# Side-chain replacements in a minibinder against a DUF2093 protein

The starting design is an 83-residue minibinder that lays its second strand along a strand of the target, a DUF2093 domain-containing protein from Alphaproteobacteria. Its helix meets a target helix, and its N-terminus runs beside another target strand.

Target sequence: MLDKLKPFGDGAAQVHYGTPEISILRPGKFVRCAVTGKPIALEDLRYWSVELQEAYVDAAAATARWKQVNARA

Starting design: QHIHYEPGEKTAVVRDARTGREIVAGILARSVEAILRDLAAEVPNGRHEFDVEIWDAYRGVFLDEEVWVLEIDGDRVVARRVR

Co-folded model of the target and the binder:
Amino acid sequence: MLDKLKPFGDGAAQVHYGTPEISILRPGKFVRCAVTGKPIALEDLRYWSVELQEAYVDAAAATARWKQVNARA
Amino acid sequence: QHIHYEPGEKTAVVRDARTGREIVAGILARSVEAILRDLAAEVPNGRHEFDVEIWDAYRGVFLDEEVWVLEIDGDRVVARRVR
């Protein structure tokens, strides 16, 4: 049985976020912004984190996430 | 499978120069200045220094490393390359 070929969840892609490029691990139409939960079509994906393996809808979301991760309690 | 890149497209990796921690990677569609101004909405007032790696996304090769400063004083935002 070849589970690795199925779309993730609701048709989301599974993506490896790298430098200088990103790679599709499982086919899909979109990924979700880690901050806002909004879908990002793969052709519109412009911001990501290599460390966290996350996508962001815009630069503001990326910065907000970075602040969350680097905040001290 | 990779996202399709056009010849000449670049990726930037922005790091906090003080800590070395990654802030964001992304497609460099415009300029480093434009990316830093977009980040400014969530960055506190004051002076912030960033290390920026530039890569040729189409060829997959490293191009340059730049040092940038973002200075924020209320509504005034200045982003400039210093190295």

Binder A25 and I27 form backbone hydrogen bonds with target W48 and R46, respectively. Residues below belong to the binder unless marked as the target's. Each step makes one replacement in the parent sequence, the best design up to that point. Every structure, gain, loss and unchanged result here is computed rather than measured.

## The paired strand and the loop before it

G26→A is computed to be favorable and enters the parent sequence. Glycine only grazes target R46, Y47 and W48, whereas alanine rests against target Y47. The added methyl group and alanine's greater strand propensity may both help, even though V13 loses contact with target T19 and R21 loses its salt bridge to target E51.

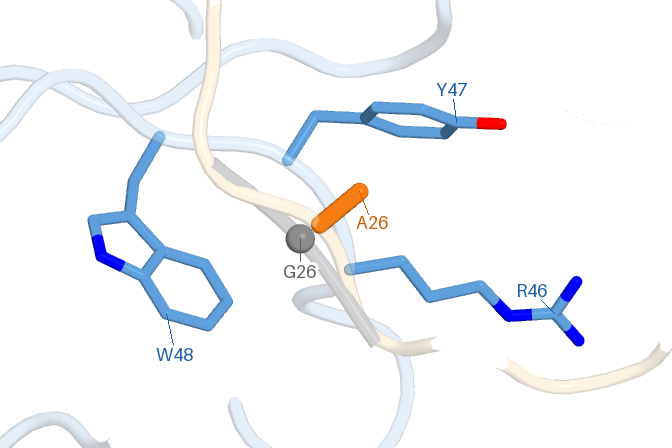
G26→A, with the old residue in gray, the new one in orange, and target R46, Y47 and W48 in blue. Throughout, dashed lines are the polar contacts of just the one model drawn; the description keeps to bonds found in a majority of the models.

With A25→K, predicted affinity falls sharply. Alanine both pairs with the backbone of target W48 and nestles against that residue. The lysine variant yields no reliable bound structure, so crowding by the long, charged side chain is only a possible explanation.

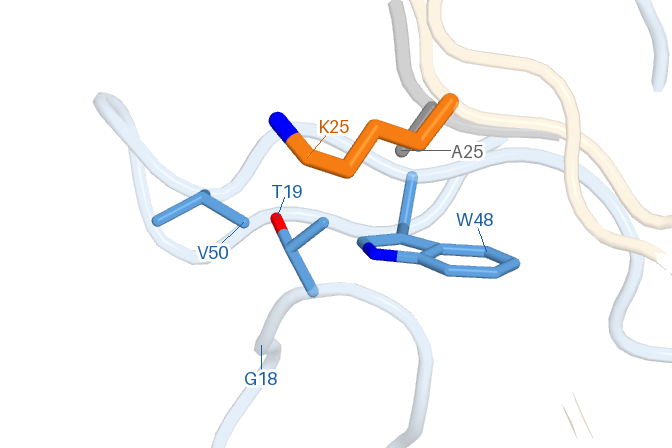
A25→K beside target G18, T19, W48 and V50.

E22→D is predicted to destabilize the complex greatly. Glutamate hydrogen-bonds to target S49 and the backbone of target V50 and E51. Aspartate, one methylene shorter, loses these bonds yet stays near the negative charge of target E51. Gains elsewhere, including the restored R21 salt bridge, do not compensate.

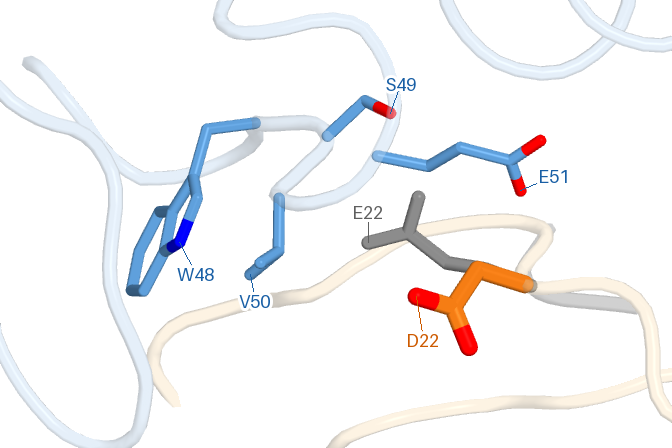
E22→D with target S49, V50 and E51.

E22→F underperforms badly in silico. The ring lies against target S49, V50 and E51 and removes the charge repulsion, but it makes none of glutamate's hydrogen bonds. I3 also loses contact with target L42. Packing seems a poor substitute for polar bonds here.

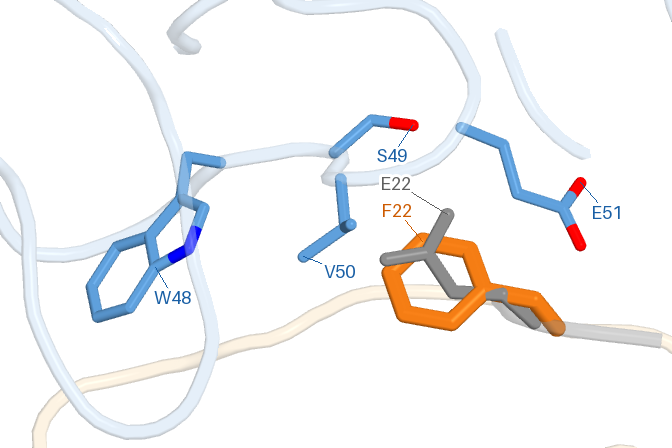
E22→F next to target S49, V50 and E51.

For E22→I, the computed effect is strongly unfavorable, and glutamate stays. The variant cannot be placed on the target with confidence, so its contacts are unknown, but a hydrocarbon side chain could not accept the hydrogen bonds that glutamate does.

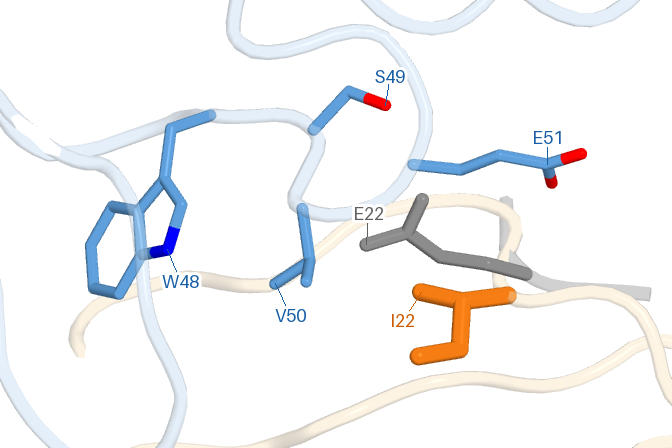
E22→I alongside target S49, V50 and E51.

## Along the target helix

Predicted affinity rises markedly with L39→M, which is carried forward. Leucine engages target T63 through a backbone hydrogen bond, while methionine packs against that threonine. D16 also gains contact with target W66, E42 with target A64, and the R21 salt bridge to target E51 returns. The flexible, unbranched side chain may let this whole face settle more closely.

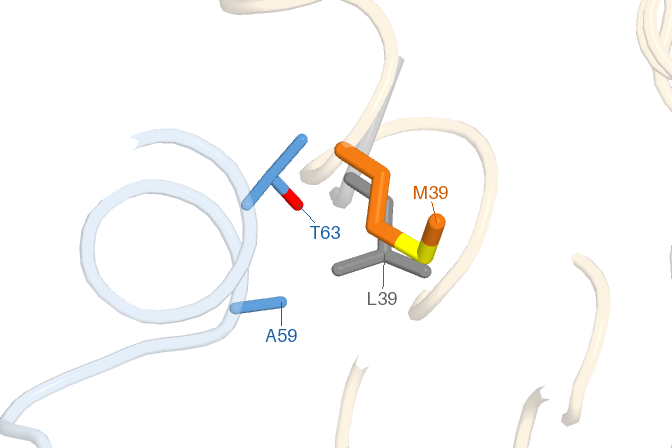
L39→M with target A59 and T63.

E42→D is computed to be unfavorable. Glutamate spans target A60, T63 and A64, and makes both a backbone hydrogen bond and a salt bridge with target K67. Aspartate keeps only the target T63 contact and the backbone bond, and M39 loses its contact with target T63. The shorter side chain probably lacks reach.

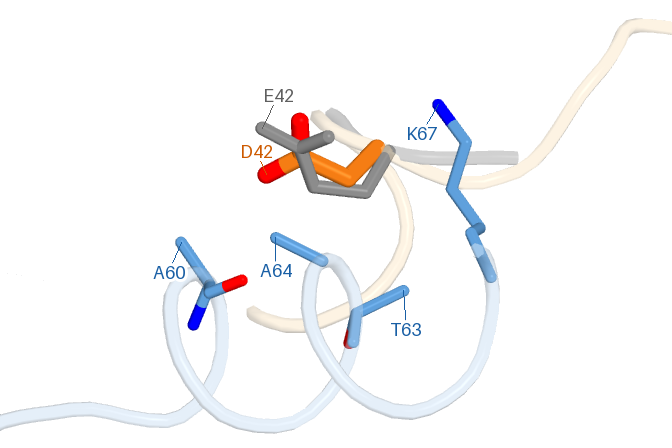
E42→D beside target A60, T63, A64 and K67.

I23→V leaves predicted affinity about level, so the parent sequence keeps isoleucine. Both branched side chains lean on target W66, suggesting that the extra carbon adds little.

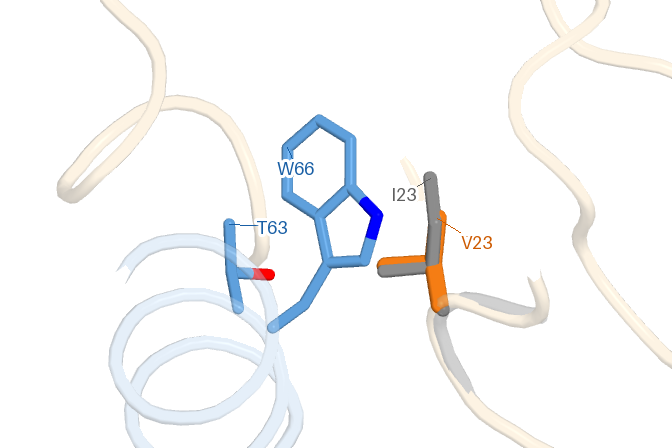
I23→V near target T63 and W66.

R21→H is neutral in silico and is not adopted. Histidine keeps the hydrogen bond to target N70 and adds packing there, but gives up the salt bridge with target E51. Either that bridge is worth little or the new packing offsets its loss.

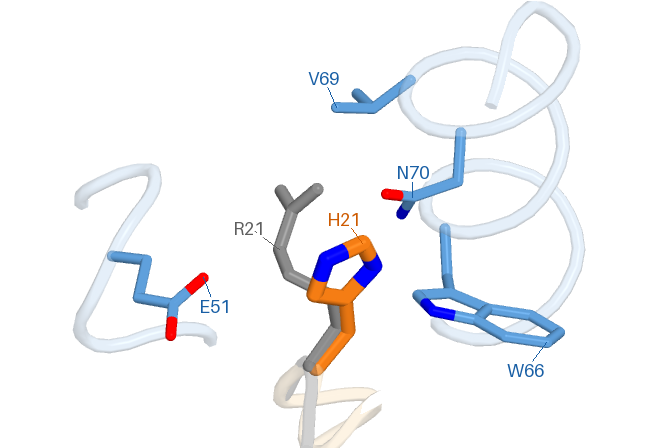
R21→H with target E51, W66, V69 and N70.

E42→Q makes no appreciable difference to predicted stability, and glutamate remains. Glutamine loses the salt bridge to target K67 but preserves the backbone bond and the contacts with target A60, T63 and A64. Together with the aspartate step, this suggests that length matters more than charge here.

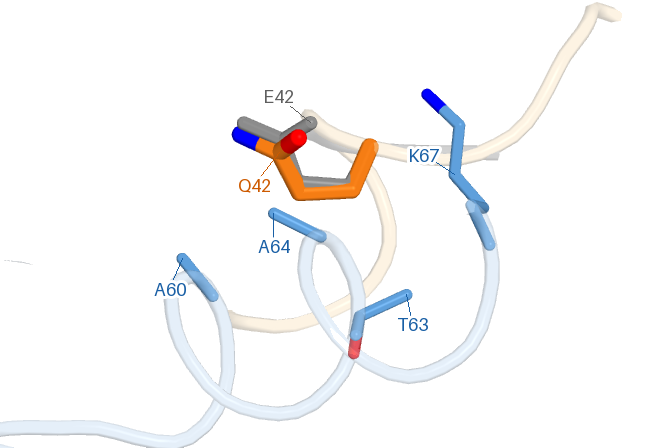
E42→Q alongside target A60, T63, A64 and K67.

## Beside the target's central strand

Predicted affinity falls with E22→V. Valine merely brushes target W66, the hydrogen bonds to target S49, V50 and E51 disappear, and M39 no longer touches target T63. The missing bonds again seem responsible, though the contacts do not explain why valine costs less than the other replacements here.

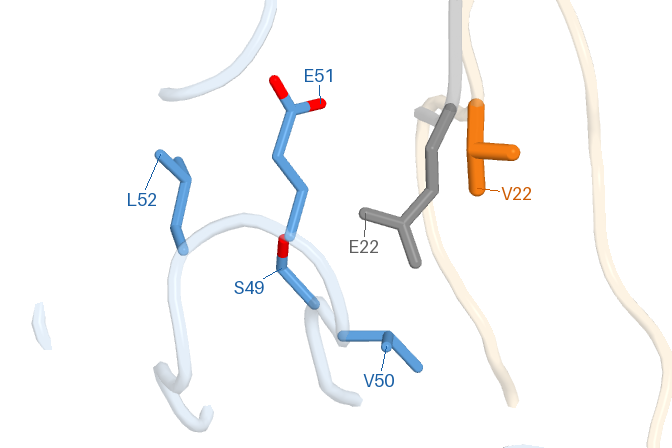
E22→V with target S49, V50, E51 and L52.

I27→V performs on par with the parent sequence in silico and is set aside. Valine retains the backbone pairing with target R46 and the packing against target R46 and W48, so the smaller side chain appears sufficient.

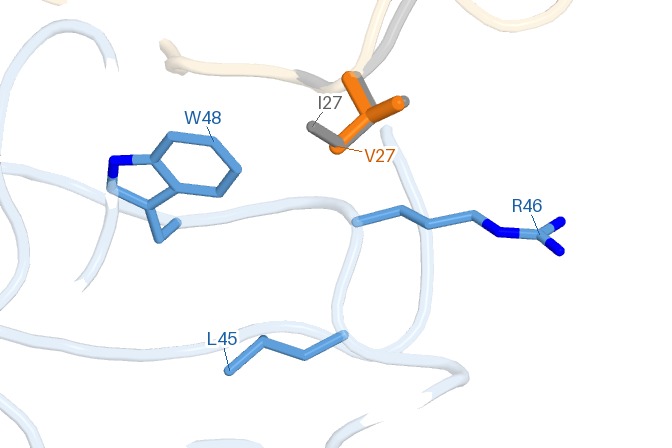
I27→V beside target L45, R46 and W48.

A26→L is computed to be neutral, leaving alanine in place. Both side chains touch target Y47. There seems to be room for a larger nonpolar group, but leucine finds no additional partner.

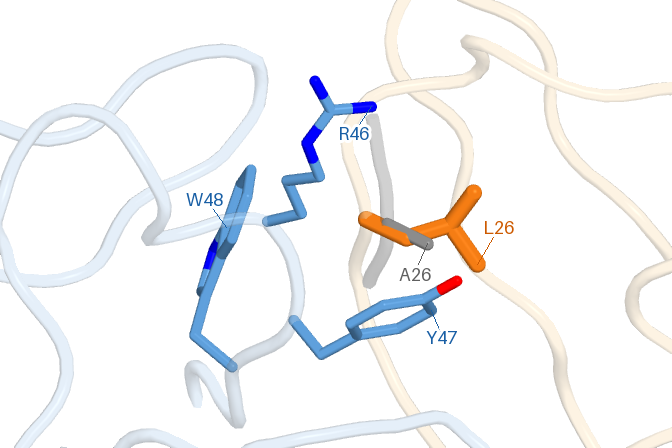
A26→L next to target R46, Y47 and W48.

## The N-terminal region and the neighboring strand

Predicted affinity holds steady with H2→S, which is not kept. Histidine and serine both make only glancing contact with target E21, I22, S23 and I24, so there is probably little to lose in the exchange.

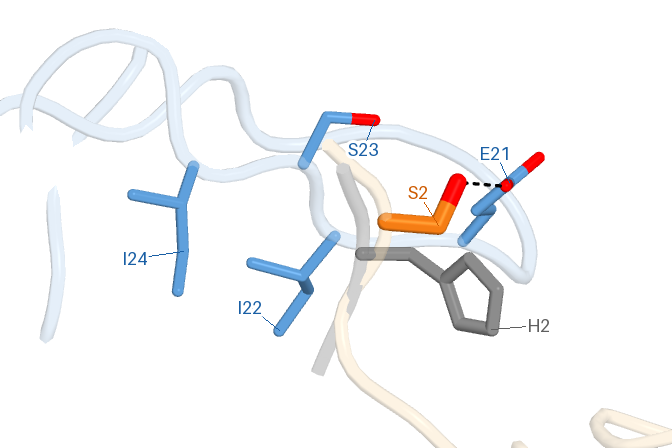
H2→S with target E21, I22, S23 and I24.

T11→V outperforms the parent sequence in silico and is carried forward. Valine gives up threonine's hydrogen bond to the backbone of target P20 but still sits against target P20 and W48. Y5 and A57 gain contact with target P20, while M39 loses target T63. A nonpolar side chain of similar shape plausibly suits the proline and tryptophan rings better than one bearing a hydroxyl.

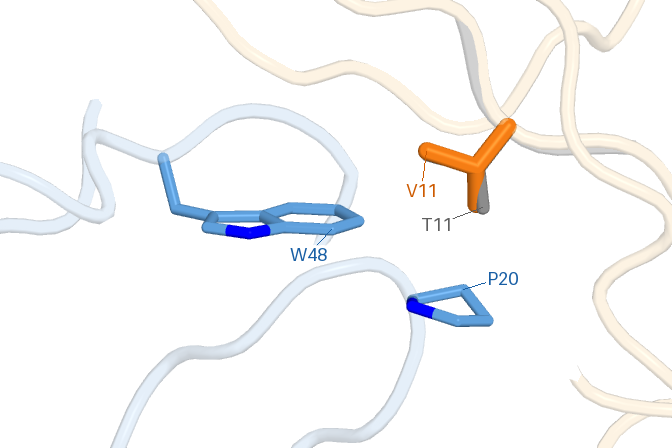
T11→V beside target P20 and W48.

V24→W is predicted to destabilize the complex. Tryptophan keeps valine's contacts with target Y47 and A62 and adds a hydrogen bond to target T63. M39 regains target T63, but R21 loses its hydrogen bond to target N70. The bulky ring may fit awkwardly between the target's strand and helix, although the contacts alone do not establish this.

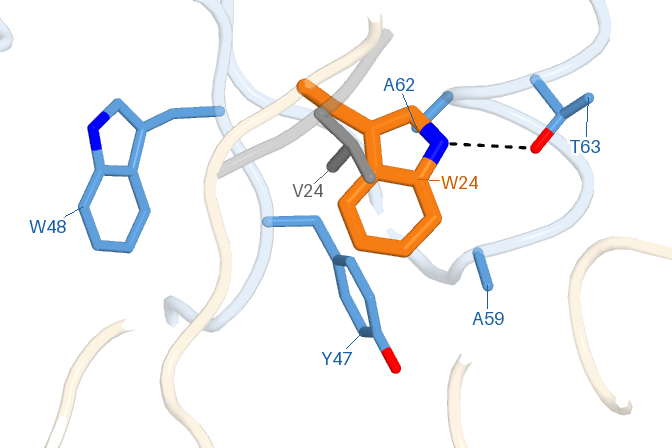
V24→W with target Y47, A62 and T63.

With A26→R, predicted affinity falls steeply. Arginine still touches target Y47 and even hydrogen-bonds to it, but R21 loses its bond to target N70 and E42 its contact with target A64. Since leucine is tolerated, arginine's charge or greater length is the likely cause.

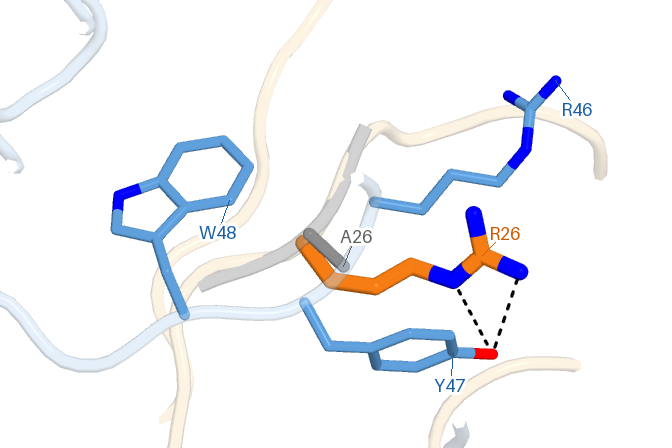
A26→R alongside target R46, Y47 and W48.

Q1→T has essentially no computed effect, and glutamine stays. Both residues pair with target I24 backbone to backbone, an interaction that needs no particular side chain.

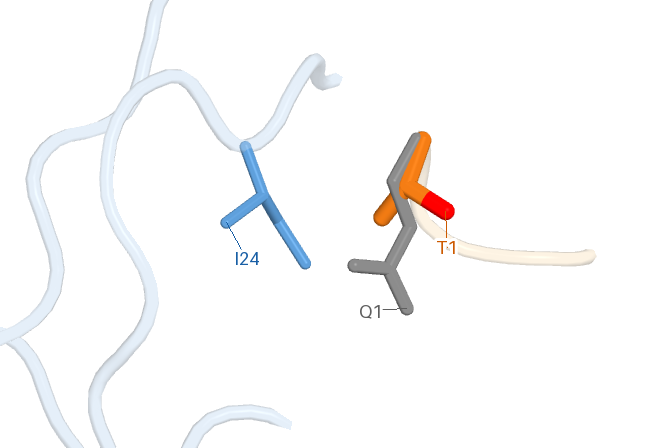
Q1→T near target I24.

## The whole interface

The best design is G26→A/L39→M/T11→V. It far outperforms the starting design in silico, and its interface is modelled with confidence. In this complex M39 rests against target A59, so its benefit probably does not depend on touching target T63.

Final sequence: QHIHYEPGEKVAVVRDARTGREIVAAILARSVEAILRDMAAEVPNGRHEFDVEIWDAYRGVFLDEEVWVLEIDGDRVVARRVR

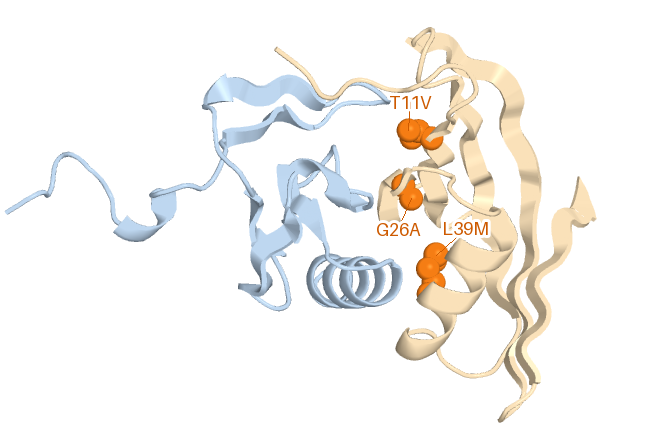
The final complex, with the target in pale blue, the binder in pale orange, and the side chains of G26→A/L39→M/T11→V as orange spheres.

The predictions favor a binder whose backbone pairs with target W48 and R46 through positions 25 and 27, and with target I24 and I22 through positions 1 and 3. The clearest side-chain preference is glutamate at 22, which hydrogen-bonds to target S49, V50 and E51 despite the nearby like charge. Shorter or nonpolar alternatives all fare worse.

Along the paired strand, they favor modest nonpolar residues: isoleucine or valine at 23 and 27, valine at 24, alanine at 25, and alanine or leucine at 26. Valine at 11 suits target P20 and W48, while methionine at 39 and glutamate or glutamine at 42 suit the target helix. Positions 1, 2 and 21 each tolerate the one alternative tried.

The models argue against tryptophan at 24, lysine at 25, arginine at 26 and aspartate at 42. On this target's nonpolar patches, a good fit appears to matter more than an extra hydrogen bond.